The target is a ketosteroid isomerase-like protein from Pseudomonadota.

Target sequence: MTAVTEALVMEIEAAFNSRDVERILSYFAEDGVFFTARGPTKTGIELKGKAAIGVFLRDRFSYIPDMYWNPQYRFVAGDRGVSYWTVTGTNQRTGATLDLHGCDIFHFRDGKIVLKDTFWKTIEP

Starting minibinder: SIMEKIIKQILEAAQEYKDYFPGDKYAELVFKNWKEAVKTAGNEEELRSFYNLVKILFAQYKEFKQ

Here is the predicted structure of the unmutated complex.
Amino acid sequence: MTAVTEALVMEIEAAFNSRDVERILSYFAEDGVFFTARGPTKTGIELKGKAAIGVFLRDRFSYIPDMYWNPQYRFVAGDRGVSYWTVTGTNQRTGATLDLHGCDIFHFRDGKIVLKDTFWKTIEP
Amino acid sequence: SIMEKIIKQILEAAQEYKDYFPGDKYAELVFKNWKEAVKTAGNEEELRSFYNLVKILFAQYKEFKQ
């Protein structure tokens, strides 16, 4: 079994900041699931498998090409990881800016992400 | 097959989205991304998840210009 470490979480954070979708997907298990921060249900949008996760990320980076996560802290406990960050970017289609706190809760199996559960501190007018 | 039917639905949604915003560079990129991604789904559950995502994104993206 591959141990879950803060270094692994840092690698995942760096992969997301590269905006290289294939690199990001390489950290997911084949049956990995991504709960997005926003969506029509209490789990956001449930993205099951690398095809759905990949298209979500490619679309996101196409209209927020400067999306950046600035990690504040992270920790691990067993096969769980947490990354707490500020995310910034500008939506090129709407002009809206993103600048908010958020976090990811990771579940791992054999050093791969089986669940990435993303939360945003959504700013309401 | 069921998988072939779902693939066709995803491709039709991609084409419909592209046609909704003619000449828009972001719509062209989304169209390409959806077409390429559908080729990588390995089973019915992944395709269903992908189609669900496509429906949500299409509704959302229509609002970007309105």
């Amino acid at each position: 079994m591959t141990a879950v470490t803060e270094a692994l979480v840092m690698e995942i954070e760096a992969a997301f900041n590269s905006r290289d979708v294939e690199r990001i997907l390489s950290y997911f298990a084949e049956d990995g699931v991504f709960f997005t921060a926003r969506g029509p249900t209490k789990t956001g949008i449930e993205l099951k498998g690398k095809a759905a996760i990949g298209v979500f990320l490619r679309d996101r980076f196409s209209y927020i090409p400067d999306m950046y996560w600035n990690p504040q802290y992270r920790f691990v406990a067993g096969d769980r990881g947490v990354s707490y960050w500020t995310v910034t970017g500008t939506n090129q289609r709407t002009g809206a800016t993103l600048d908010l706190h958020g976090c990811d809760i990771f579940h791992f199996r054999d050093g791969k992400i089986v669940l990435k559960d993303t939360f945003w501190k959504t700013i309401e007018p | 097959s069921i998988m072939e039917k779902i693939i066709k639905q995803i491709l039709e949604a991609a084409q419909e989205y592209k046609d909704y915003f003619p000449g828009d560079k972001y719509a062209e990129l989304v169209f390409k991304n959806w077409k390429e991604a559908v080729k990588t789904a390995g089973n019915e559950e992944e395709l269903r998840s992908f189609y669900n995502l496509v429906k949500i994104l299409f509704a959302q993206y229509k609002e970007f210009k309105q």

All structures and binding outcomes here are computational estimates, and none has been measured.

The first mutant combines Y26R in binder helix 2 with E45L in helix 3, and is predicted to be severely damaging. In the starting design, Y26 lies against target S62, Y63, Q92 and R93, while E45 forms a salt bridge with target K48. The mutant cannot be placed reliably. Arginine may repel target R93 and leucine cannot keep the salt bridge, so either could be responsible.

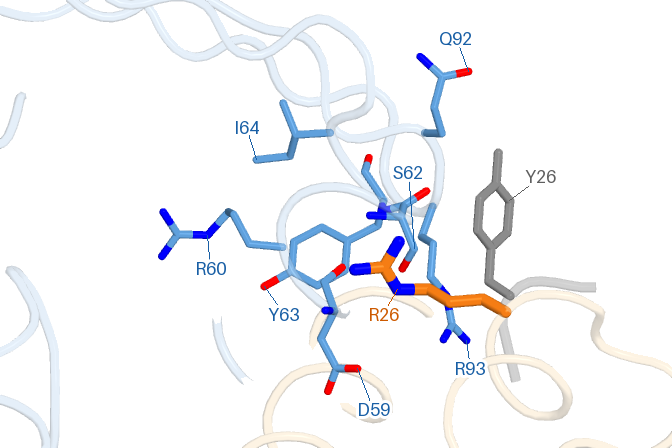
Y26R overlaid on the earlier pose near target S62, Y63, Q92 and R93, with the old side chain gray, the new one orange and target residues blue. Only one of the repeated predictions is pictured each time, with dashes for its possible hydrogen bonds; some don't hold up in repeat predictions, and the text doesn't count them.

With L29E and E46I, the binder is far less likely to bind, by the model. Binder L29 only grazes target S62, and binder E46 rests on target G49. No dependable complex emerges, and these modest contacts do not explain so large a loss.

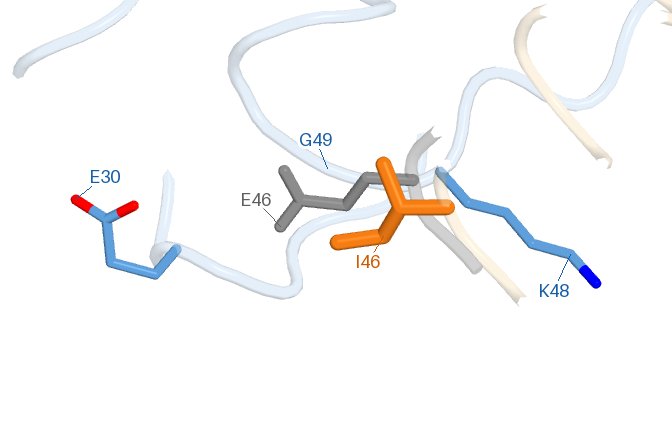
E46I beside target E30, K48 and G49.

I56Y and L57E, neighbours in helix 3, make the modelled interaction much stronger. Tyrosine keeps the isoleucine's contacts with target P40 and I45 and extends to G39. Glutamate replaces a leucine that hardly reaches target D59 and forms a salt bridge with target R93. Broader loop coverage and charge pairing may both contribute. This mutant becomes the running best.

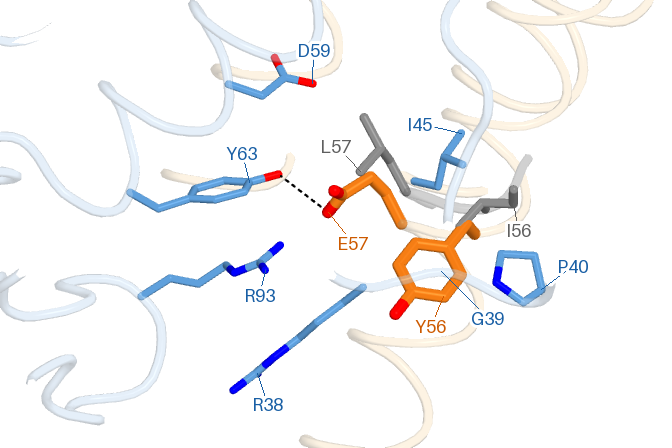
I56Y and L57E with target G39, P40, I45, D59 and R93.

Pairing S49I with Y56W is predicted to be highly damaging. In the running best, binder S49 fits against target L47 and K48 and hydrogen-bonds to the K48 backbone, while binder Y56 covers the target's P40 loop. The mutant's placement is uncertain. Isoleucine lacks the serine hydroxyl, and both replacements add bulk that may not fit.

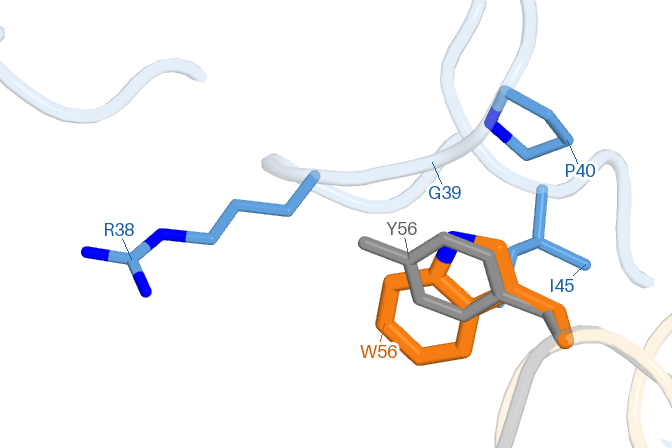
Y56W superimposed on the earlier pose, near target R38, G39, P40 and I45.

The single mutation Y17H, in helix 1, makes the modelled interaction much weaker. Tyrosine hydrogen-bonds to target R93, whereas the shorter histidine holds no lasting contact. Binder Y26 also loses its packing against target Y63 and Q92, suggesting that Y17 helps to seat this end of the interface.

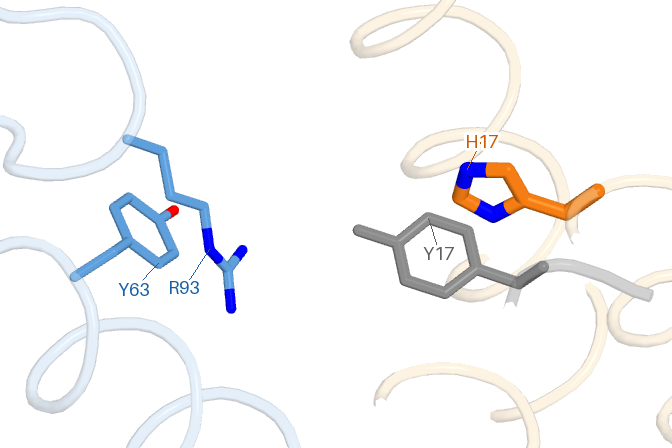
Y17H near target Y63 and R93.

S49R alone leaves the binder far less likely to bind, by the model. Serine lies close against the target strand at L47 and K48, and with arginine there is no well-defined binding mode. A long cationic side chain probably crowds the strand and may repel target K48.

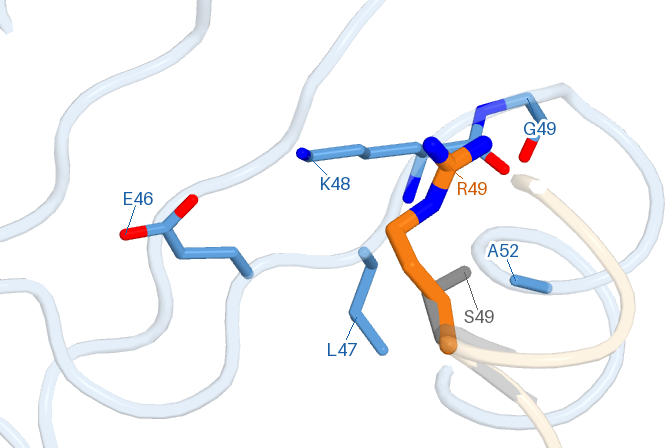
S49R laid over the earlier pose, alongside target E46, L47 and K48.

A mutant carrying W34A and Y61M is predicted to be strongly damaging. Alanine gives up the tryptophan's packing on target V55 and D59 and its hydrogen bond to D59. Methionine still touches target R93, as the tyrosine does. The more visible loss is at binder position 34, but a paired change cannot establish the cause.

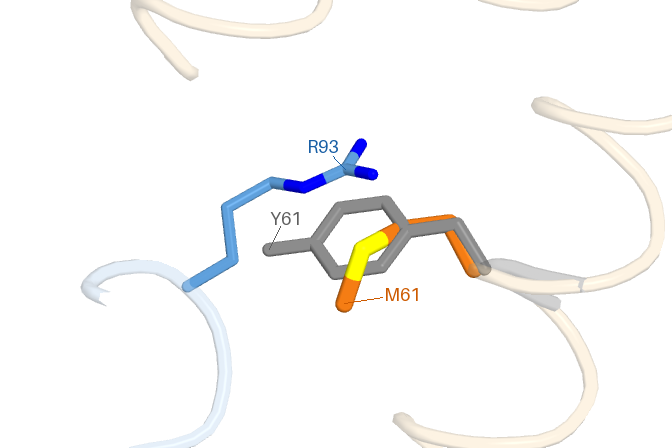
Y61M next to target R93.

F50L with F64E, both in helix 3, is predicted to be advantageous. Leucine retains the contact with target V55 and adds A52. Glutamate keeps the contact with target T94 while gaining a hydrogen bond to N91 and a salt bridge with R93, plausibly a better match for this polar loop. Either mutation may supply the gain, which comes despite the loss of binder Y17's hydrogen bond. Both are carried forward.

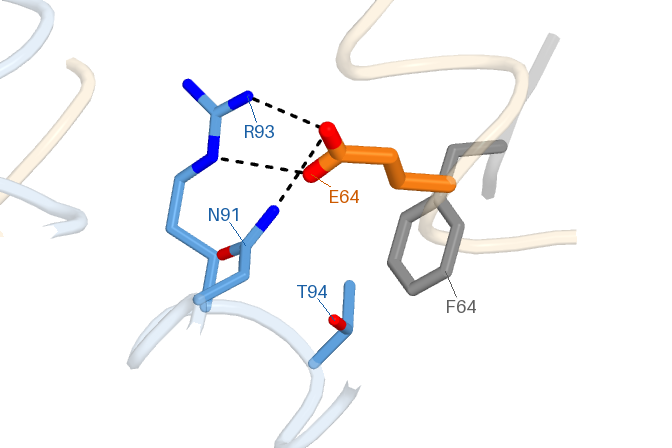
F64E among target N91, R93 and T94.

E57Q is predicted to be tolerated, with no clear change. Binder E57 now sits near the like-charged target D59, and glutamine turns that encounter into a hydrogen bond. The apparently better local chemistry brings no computed advantage, so the running best keeps E57.

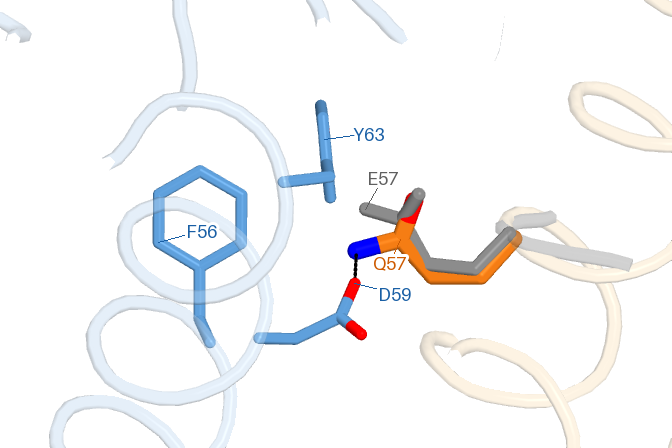
E57Q with target F56, D59 and Y63.

The modelled interaction responds to V30K in helix 2 and A41L in the following loop by getting weaker. Both original side chains only skim the target. Lysine reaches target D59 and Y63 but approaches the positive R93, and leucine meets target A51. Meanwhile, binder W34 and A37 lose their packing on target V55. Repulsion or displaced packing may outweigh the added contacts.

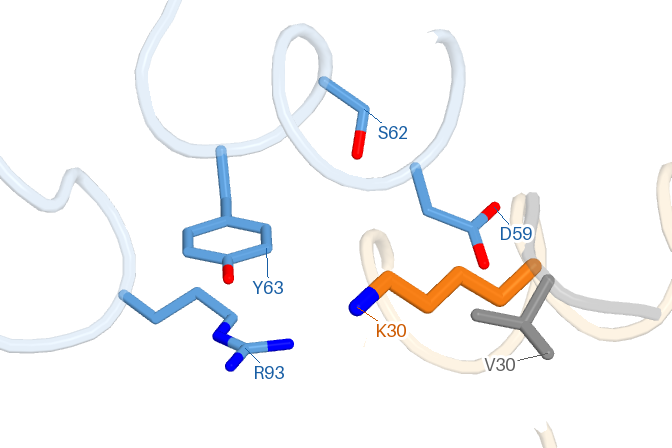
V30K near target D59, S62, Y63 and R93.

W34A on its own makes the binder more likely to bind, by the model, and joins the running best. The tryptophan's packing on target V55 and D59 dwindles to a glancing contact with V55. However, binder V30 now meets target D59, and binder N33 meets target V55 and R58, so removing the large ring may let helix 2 settle. This casts suspicion on Y61M in the earlier pair, although the background has since changed.

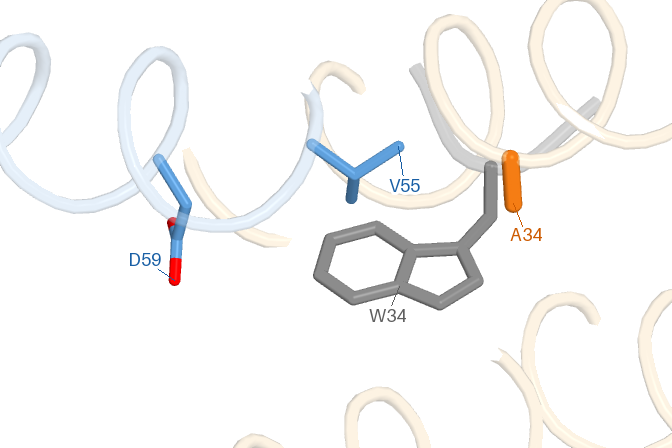
W34A opposite target V55 and D59.

K5E together with E46Q leaves the modelled interaction about the same. Binder position 5, in helix 1, has no persistent target contact with either charge. Glutamine preserves the packing on target K48 and G49 and adds a hydrogen bond to the backbone of target E30, without evident benefit. Neither mutation is retained.

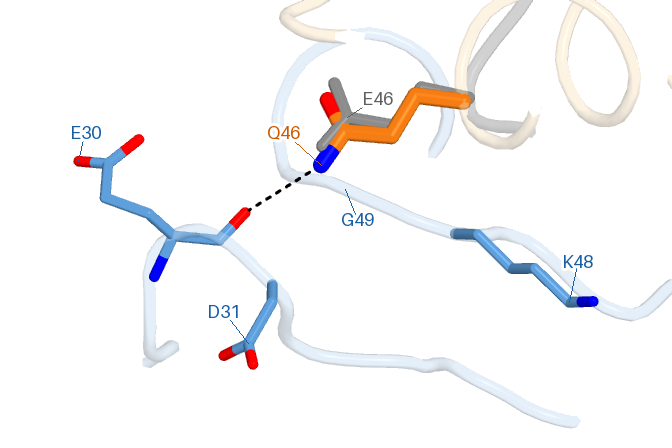
E46Q beside target E30, K48 and G49.

Combining S49W and Y61Q is predicted to be very damaging. The model finds no trustworthy arrangement for this mutant. Tryptophan is probably too large for the serine's place against target L47 and K48, in line with the isoleucine and arginine mutants. Glutamine also removes the ring that lies against target R93, so the blame may be shared.

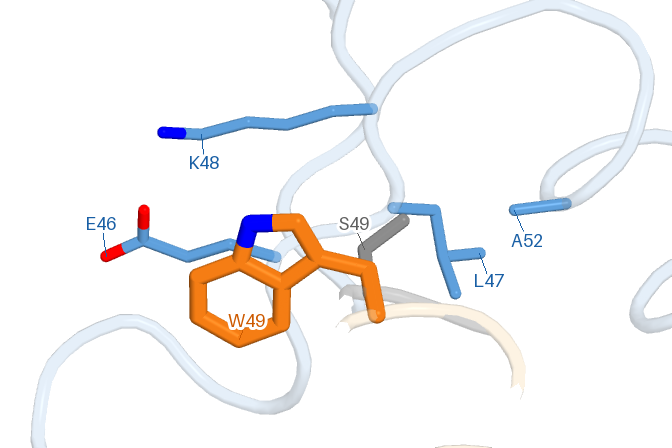
S49W with target E46, L47, K48 and A52.

E46D is tolerated in the prediction, making little difference, and is not adopted. The shorter acid still contacts target K48 but no longer G49, and binder L53 loses its contact with target I45. Together with the glutamine mutant, this suggests some latitude among polar residues at binder position 46.

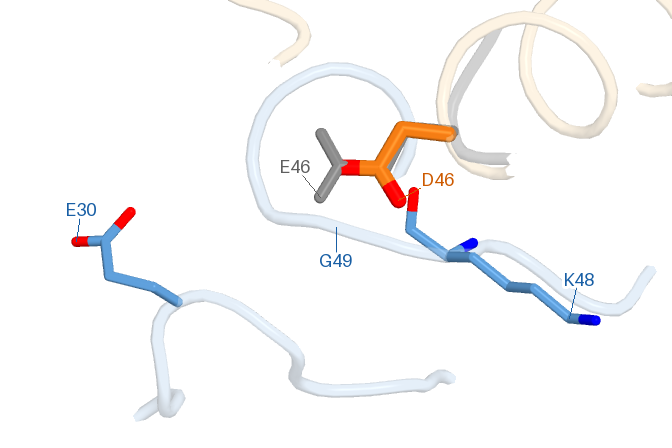
E46D near target E30, K48 and G49.

With A34T and Y56L, the binder is about as likely to bind as the running best, by the model. Threonine, like alanine, only brushes target V55. Leucine holds target P40 and I45 but gives up G39, so an aromatic ring appears dispensable in this setting. The running best stays unchanged.

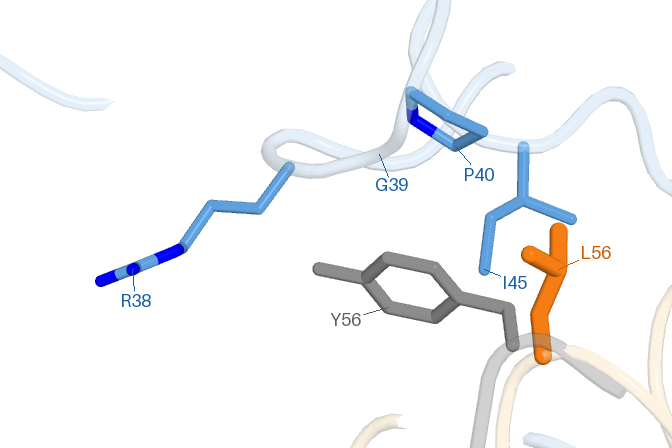
Y56L beside target G39, P40 and I45.

Y56W with E64H makes the modelled interaction far weaker. Tryptophan keeps the tyrosine's contacts and adds target R38, while histidine stays on target T94 but lacks the glutamate's salt bridge with R93. Losing that charge pair is a plausible cause. Excess bulk is another, since both mutants containing Y56W fare badly, though neither isolates it.

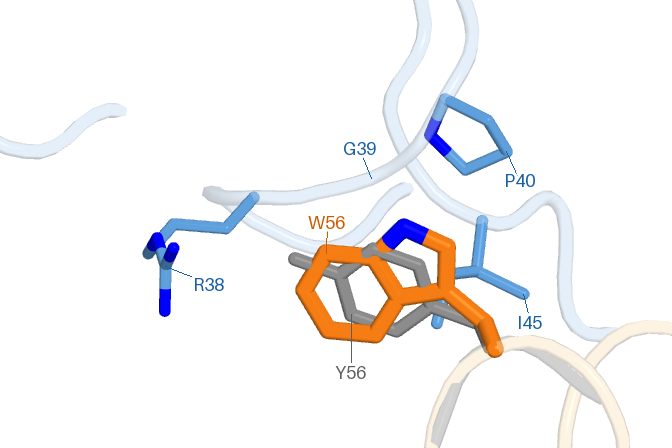
Y56W with target R38, G39, P40 and I45.

N33W plus Y56V is predicted to be severely damaging. In the running best, binder N33 lies against target V55 and R58, and binder Y56 spans target G39, P40 and I45. With no reliable structure for the mutant, the explanation is tentative: tryptophan may crowd the target helix, and valine may be too short to cover the loop.

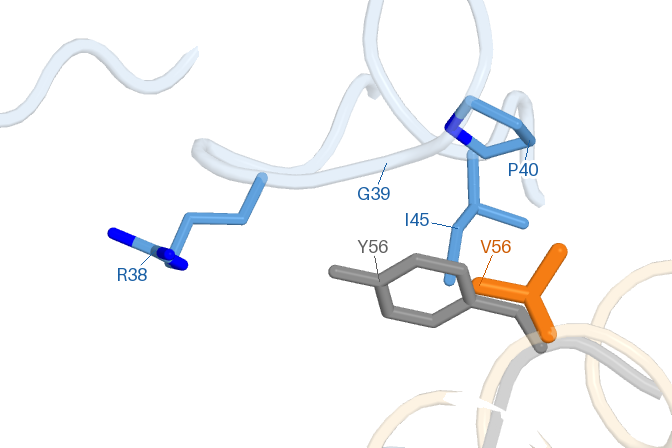
Y56V mapped onto the earlier pose, near target G39, P40 and I45.

E46D combined with Y61F leaves the binder much less likely to bind, by the model. Aspartate makes only faint contact with target K48, G49 and A52. Phenylalanine still rests on target R93, but binder E64 loses its salt bridge to that residue. Because E46D alone is tolerated in the same background, the loss points to Y61F or to the combination. The tyrosine hydroxyl may help to organize the polar groups around target R93.

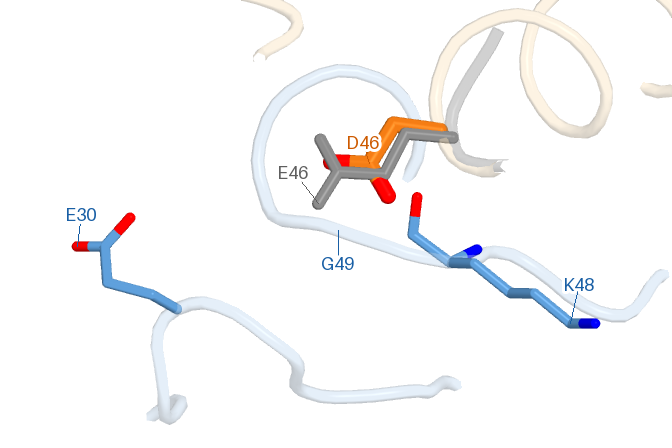
E46D shown with target E30, K48 and G49.

The best design overall carries W34A, F50L, I56Y, L57E and F64E, and its modelled interaction is much stronger than that of the start.

Final sequence: SIMEKIIKQILEAAQEYKDYFPGDKYAELVFKNAKEAVKTAGNEEELRSLYNLVKYEFAQYKEEKQ

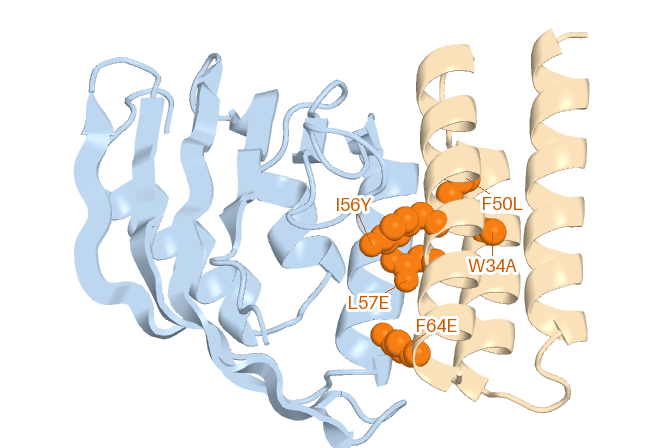
The whole final complex, with the target pale blue, the binder pale orange and side chains that differ from the start as orange spheres.

The predictions favor a binder whose helix 3 presents a hydrophobic centre with polar ends. In the centre, binder L50 and L53 cover the target patch formed by I45, L47, A52, V55 and F56. Tyrosine or leucine at binder position 56 suits the target's P40 loop, whereas tryptophan and valine appear only in damaging pairs. At one end, the target strand around K48 is best met by the small, hydrogen-bonding S49, with E45 supplying a salt bridge and a polar residue at binder position 46. At the other, target R93 is best surrounded by binder Y26, Y61 and an acidic E64, while position 57 accepts glutamate or glutamine.

On helix 2, the predictions favor a small residue such as alanine or threonine at position 34, with V30 and N33 lying against the target helix. They argue against bulk at binder position 49 and, less certainly, against replacing Y61 or Y17 or bringing positive charge near target R93.